Engineer: The target is a GreA/GreB C-terminal domain-containing transcription elongation factor from the Parcubacteria group.

Target sequence: MNQERKKVLLNRLGKYLVQSRENADRSQKTLQYYAEQALSSWSIAGERKHAETELKLTQGLLEKAQMIRREVTASSEASLVRVFPPCFVVIELEGNKKKENRFYFLEVGSQIPGLKMISPSSPLGQAILNKRVGEHFSCEVETATISGTIKKIE

Starting minibinder: GITYKMVVEEAKKKVKDPEERKEVIFQIKLFFHMNPGADVPGVDSPEQLMDAIVKYFNSDDDQ

The two are predicted to dock like this:
């Protein structure tokens, strides 16, 4: 991944990781609070189960963000001829008003607010993998088709 | 689970402006090509997923 793109992404991941750790810590404390109370009440038992579910969610999001940071940190800064993760990619999508569509192409995909990510396991990711600048791609999910052109690889 | 067609039908019902509706439908299409099987926290309905998709693409992550 281009050195500048890598620096920007790691900074934003760092901010997100602070928030994700706080969320997971809060969920852990909530679960601990209800786990320490006697199971003598249905309301306490229900709240404990909800807290368990919340902890699984927040811990999972934290773990994915940590995996993404490791992938980005370990990435080569060498120029790429072909789309290959991790990288930054700009694509032109047919039928879209927005001419430049910017994505991080990463082996570990996650829905992080403000970060548009594509993994090679997705239909779009499979379609752009190994493509060069100027090459056309097409992919289909159900009856819907997305097509376009690789504009830039960083 | 919630399918591409279910979310598109929600956009047709809820988004009245034709130009806005076209953009939302494109965003739904793009999302499902990027994130098949991705979990979206707090989403239990096609309307909630549509709103989450619109929010995701309307947030500026590079500027």
């Amino acid at each position: 991944m281009n050195q500048e793109r890598k620096k920007v992404l790691l900074n934003r991941l760092g901010k997100y990781l602070v928030q994700s750790r706080e969320n997971a810590d809060r969920s852990q404390k909530t679960l601990q609070y209800y786990a320490e109370q006697a199971l003598s009440s249905w309301s306490i038992a229900g709240e404990r189960k909800h807290a368990e579910t919340e902890l699984k969610l927040t811990q999972g999001l934290l773990e994915k963000a940590q995996m993404i940071r490791r992938e980005v940190t370990a990435s080569s800064e060498a120029s790429l001829v072909r789309v290959f993760p991790p990288c930054f990619v700009v694509i032109e999508l047919e039928g879209n008003k927005k001419k430049e569509n910017r994505f991080y192409f990463l082996e570990v995909g996650s829905q992080i607010p403000g970060l548009k990510m594509i993994s090679p396991s997705s239909p779009l990711g499979q379609a752009i993998l190994n493509k060069r600048v100027g090459e056309h791609f097409s992919c289909e999910v159900e009856t819907a088709t997305i097509s376009g052109t690789i504009k830039k690889i960083e | 689970g919630i399918t591409y067609k279910m979310v598109v039908e929600e956009a047709k019902k809820k988004v009245k402006d034709p130009e806005e509706r076209k953009e939302v439908i494109f965003q739904i299409k793009l999302f499902f090509h990027m994130n098949p099987g991705a979990d979206v926290p707090g989403v239990d309905s096609p309307e909630q997923l549509m709103d989450a998709i619109v929010k995701y693409f309307n947030s500026d992550d590079d500027q």

Analyst: All structures and binding outcomes here are computed predictions, without experimental support.

Engineer: Binder F26 rests against target L93, G95, N96 and I146, and binder F57 against target K116. Can F26L with F57Y be regarded as beneficial?

Analyst: No, it is predicted to be highly detrimental, so the starting design remains the incumbent. No reliable pose emerges. Leucine may cover the target's L93/I146 patch poorly, though either mutation could be responsible.

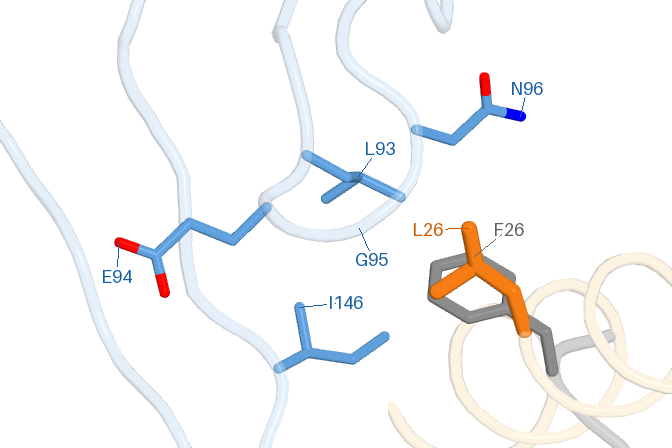
F26L beside target L93, G95, N96 and I146, with the old side chain gray, the new orange and target residues blue. Each close-up shows one of several predicted models, with close polar atoms joined by dashes; the discussion ignores those that don't recur across predictions.

Engineer: Binder Y56 packs against target K116 and hydrogen-bonds to the L115 and M117 backbone; binder D62 only grazes the target. True or false: Y56K with D62I would outperform the incumbent.

Analyst: False, it is expected to underperform badly. K56 keeps the L115 and K116 contacts but loses the M117 bond, and binder F26 loses some packing, suggesting a wider loosening.

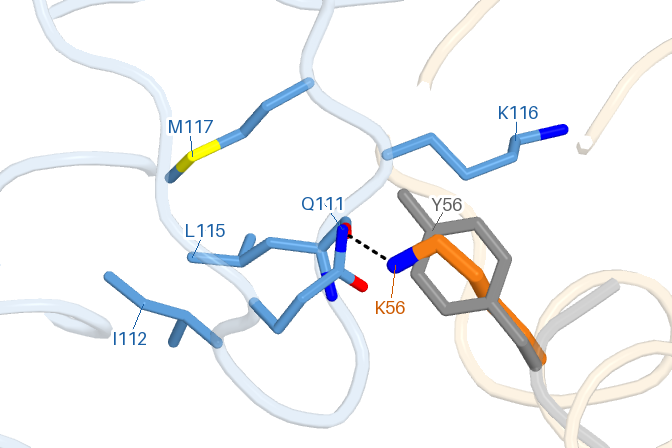
Y56K beside target L115, K116 and M117.

Engineer: Binder H33 hydrogen-bonds to the target backbone at L124, C139, V141 and A144, while binder M34 meets target F103 and I118. Will H33V with M34H engage the target more strongly?

Analyst: No, far less strongly in the prediction, with no dependable pose. Valine's side chain cannot hydrogen-bond, and histidine may be too polar for methionine's hydrophobic site.

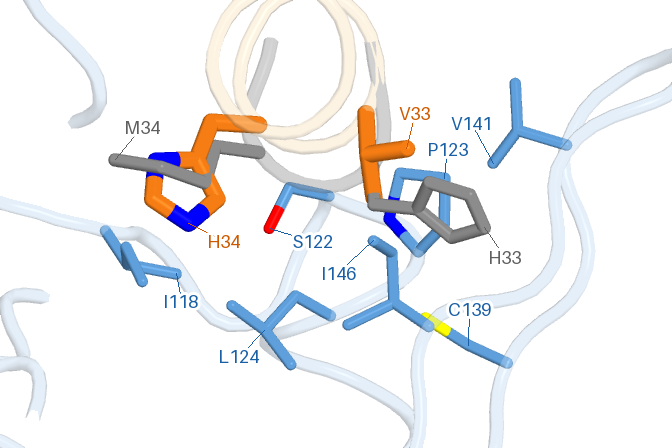
H33V and M34H among target I118, L124, C139 and V141.

Engineer: M34Y changes that same methionine, and Q63E a binder residue brushing target R102. Explain whether this variant gains or loses affinity.

Analyst: It loses much predicted affinity and has no convincing placement. Tyrosine may be too bulky and rigid where flexible methionine fits.

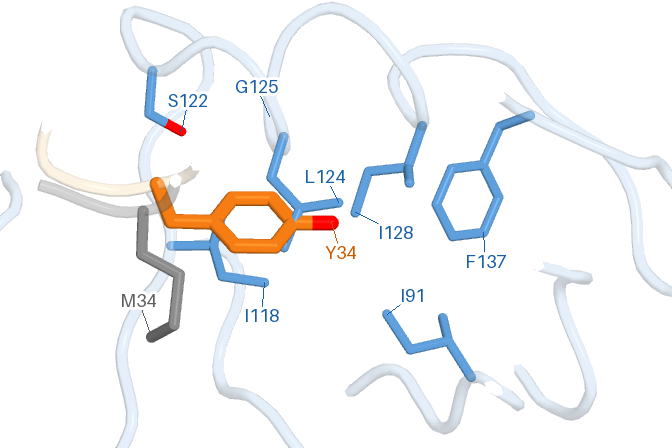
M34Y, overlaid on the earlier pose, near target I118, L124 and I128.

Engineer: Binder L30 contacts target L93 and F103, binder F31 and, faintly, D39 touch target Q111, and Y56 holds the target backbone. Can L30A, F31Y, D39N and Y56K together be considered beneficial?

Analyst: No, they are computed to be very detrimental, leaving the pose uncertain. Alanine probably sacrifices hydrophobic packing, but its effect isn't isolated.

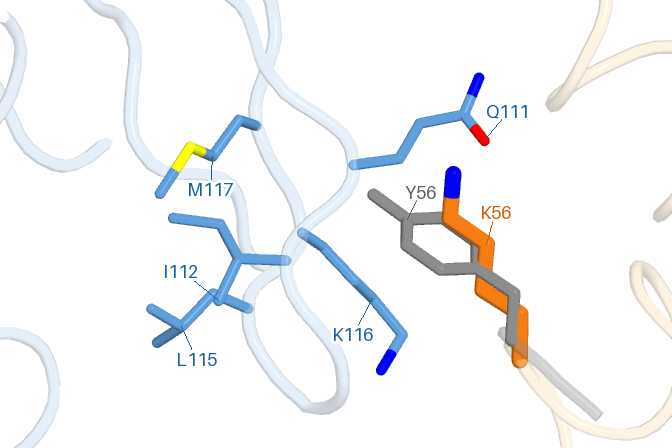
Y56K, overlaid on the earlier pose, near target L115, K116 and M117.

Engineer: Binder K29 lies against target A144 and I146 and bonds to the T145 backbone, beside H33's site. True or false: K29R with H33N would outperform the incumbent.

Analyst: True, it is predicted to bind better and becomes the incumbent. R29 adds packing against T145. N33 keeps the target L124 and A144 bonds and exchanges those to C139 and V141 for one to the E140 backbone. A compact amide may fit better, though arginine could share the credit.

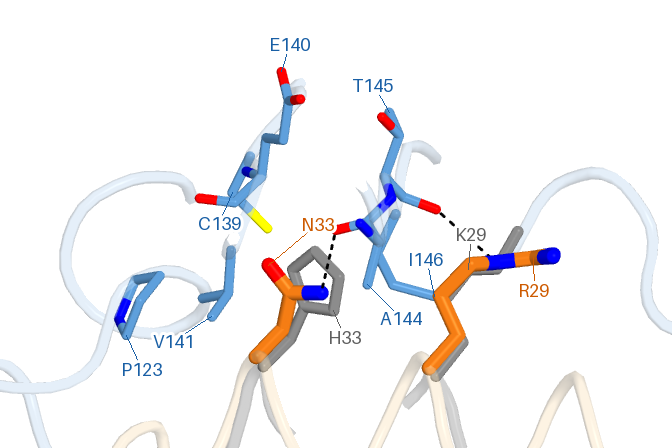
H33N and K29R beside target E140, A144, T145 and I146.

Engineer: Binder E19 forms a salt bridge with target K97, and binder D61 now skims target R12. Will E19L with D61V strengthen engagement?

Analyst: No, modelled binding weakens. V61 packs against target R12 and G114 and bonds to R12 through its backbone, but that apparently cannot repay the lost salt bridge.

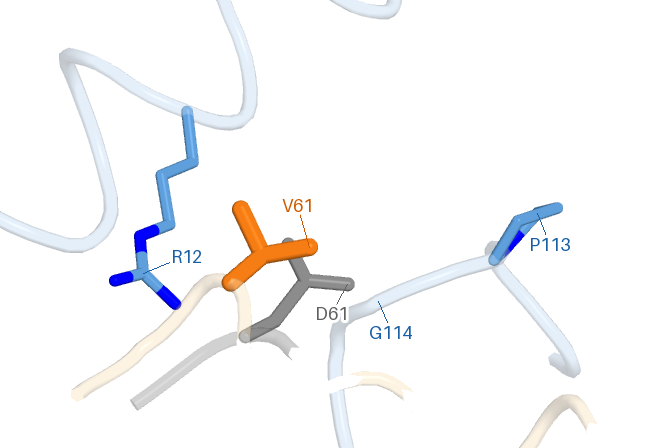
D61V near target R12 and G114.

Engineer: Binder F32 grazes target V141, and binder S59 grazes target G114 and K116. Does F32S with S59T gain or lose affinity?

Analyst: It loses predicted affinity. T59's backbone bonds to K116, but binder R29 loses its target T145 bond and I146 packing. Serine, a weaker helix former, may unsettle the binder's second helix.

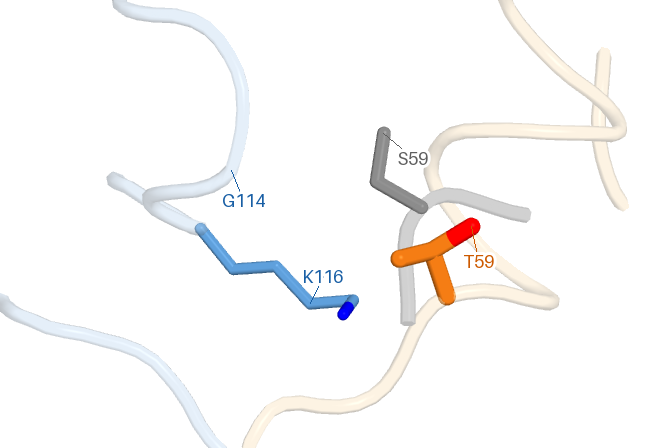
S59T near target G114 and K116.

Engineer: Binder I28, A38 and S45 make no lasting contact, while D62 lightly touches target R12. Can I28T, A38G, S45T and D62N be regarded as beneficial?

Analyst: Yes, they are predicted to be beneficial, and all carry forward in the new incumbent. N62 hydrogen-bonds to target R12 and the R102 and K116 backbone, and packs against F88, R102, Y104 and K116. Unlike aspartate, its side chain can donate hydrogen bonds, which may anchor the tail. The other mutations stay off the interface but could help indirectly.

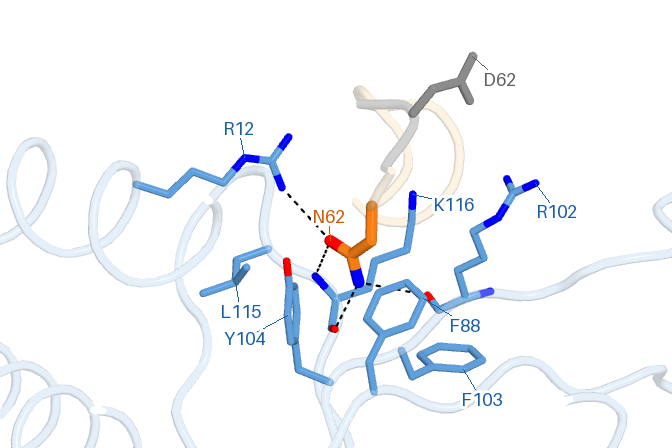
D62N, with the old binder overlaid on the new pose, among target R12, F88, R102, Y104 and K116.

Engineer: Binder M6 has no stable contact, D39's backbone bonds to target Q111, and N33 and N62 hold their new bonds. True or false: M6E, N33L, D39E and N62D would outperform the incumbent.

Analyst: False, the variant is expected to underperform. L33 still packs but loses the target E140 and A144 bonds, E39 leaves Q111, and D62 merely brushes target R12. Lost hydrogen bonding is the likely cost.

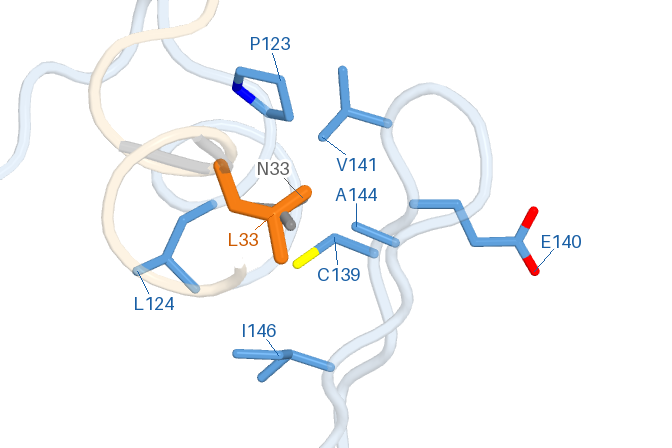
N33L beside target L124, E140 and A144.

Engineer: Suppose N33L, D39E and N62D come instead with V40I, at a binder residue skimming target Q111. Will engagement be stronger?

Analyst: No, it is computed to be weaker. The same hydrogen bonds disappear and I40 finds no lasting contact, pointing toward the shared mutations without separating them.

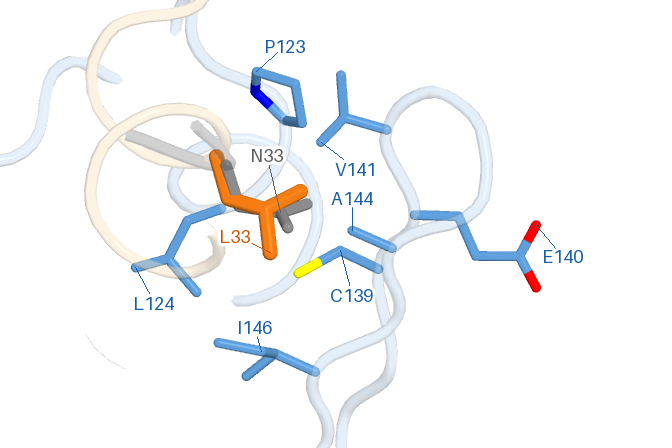
N33L among target C139, E140, V141 and I146.

Engineer: Binder M34 now contacts target F103, I118 and L124, and binder D61 pairs with target K98; V40 is peripheral and N62 holds the tail. Does M34E with V40P, D61A and N62H gain or lose affinity?

Analyst: Predicted affinity falls sharply, with no trustworthy pose. Placing a charge among hydrophobic residues is a plausible cause, as is disrupting the tail.

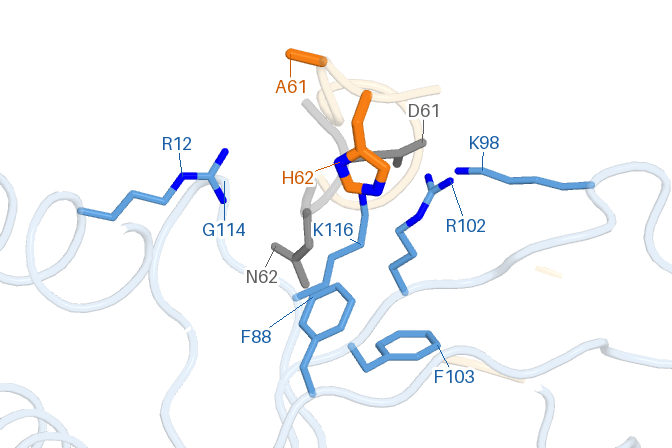
N62H and D61A, overlaid on the earlier pose, near target R12, K98 and R102.

Engineer: Binder E19 pairs with target K97 and R29 bonds to target T145, while binder F31 and D60 make only glancing contacts. Can E19L, R29K, F31Y and D60Y be considered beneficial?

Analyst: No, they are predicted to be detrimental. Y60 gains packing against target K116, but losing the K97 bridge and T145 bond probably outweighs it. Lysine made that bond in the starting design, so R29K alone may not explain its loss.

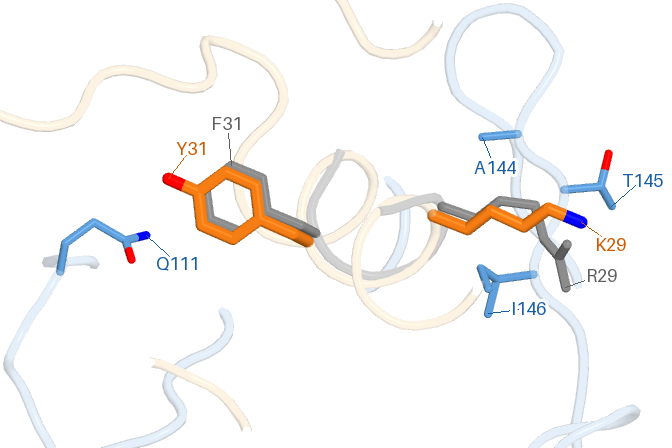
R29K and F31Y near target Q111, T145 and I146.

Engineer: E19K changes the binder's partner for target K97, and N33Q lengthens the amide bonded to target E140 and A144. True or false: this variant would outperform the incumbent.

Analyst: False, its modelled binding is far worse. Q33 keeps the A144 bond but loses that to E140, perhaps through excess length. K19 forfeits the salt bridge and may repel K97.

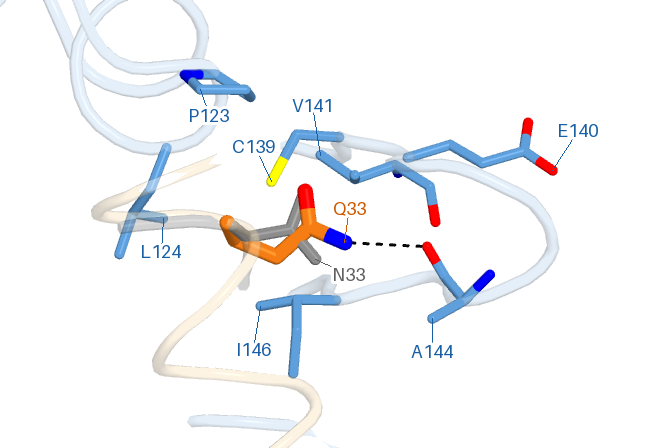
N33Q beside target E140, V141 and A144.

Engineer: Binder F32 brushes target V141, while binder Y56 contacts target K116 and the M117 backbone. Will F32E with Y56P engage the target more strongly?

Analyst: No, much less strongly by prediction. There is no reliable pose to explain it, but proline probably distorts the binder's third helix besides removing tyrosine's contacts.

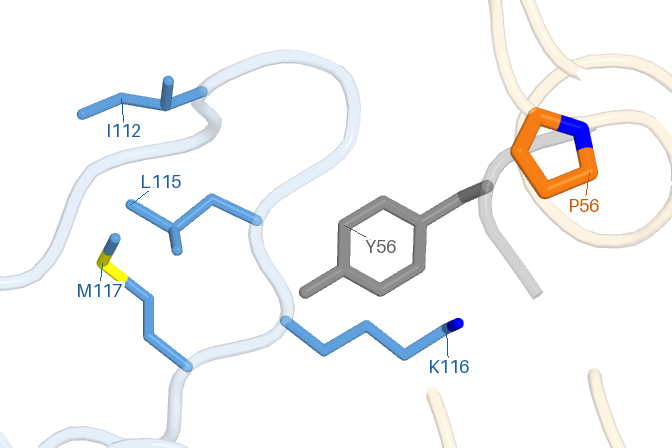
Y56P, overlaid on the earlier pose, near target K116 and M117.

Engineer: Binder N33 bonds to the target backbone, and binder N35 to target Q111. Explain whether N33H with N35R gains or loses affinity.

Analyst: It loses a great deal of predicted affinity. H33 recovers its original bonds but lacks the one to target E140. R35 packs against Q111 and bonds to the target S110 backbone, while binder E19 loses its salt bridge. Those losses may contribute, though the contacts don't fully explain so large a drop.

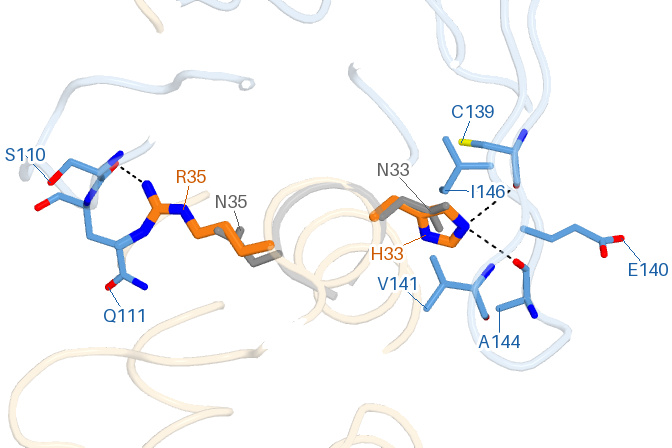
N33H and N35R near target S110, Q111, E140 and A144.

Engineer: Which design is best overall?

Analyst: The one carrying I28T, K29R, H33N, A38G, S45T and D62N, predicted to bind far better than the start: GITYKMVVEEAKKKVKDPEERKEVIFQTRLFFNMNPGGDVPGVDTPEQLMDAIVKYFNSDDNQ

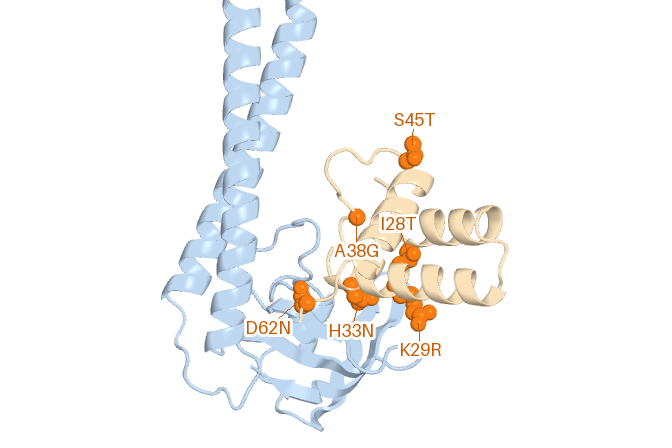
The final complex, with the target pale blue, the binder pale orange and side chains changed from the start as orange spheres.

Engineer: What does this target want from a binder?

Analyst: Mutations came in groups, so individual roles are inferred. The predictions favor hydrophobic binder residues F26, L30 and M34 against target L93, F103, I118, L124 and I146. They favor short amides at binder positions 33 and 62, where asparagine can bond to the target backbone. Supporting these, binder R29 and Y56 bond to the target backbone at T145 and M117, and acidic E19 pairs with target K97.

They disfavor shrinking the hydrophobic side chains, putting rings or charge at binder position 34, replacing either asparagine or Y56, and trading the E19 salt bridge for extra contacts in the tail.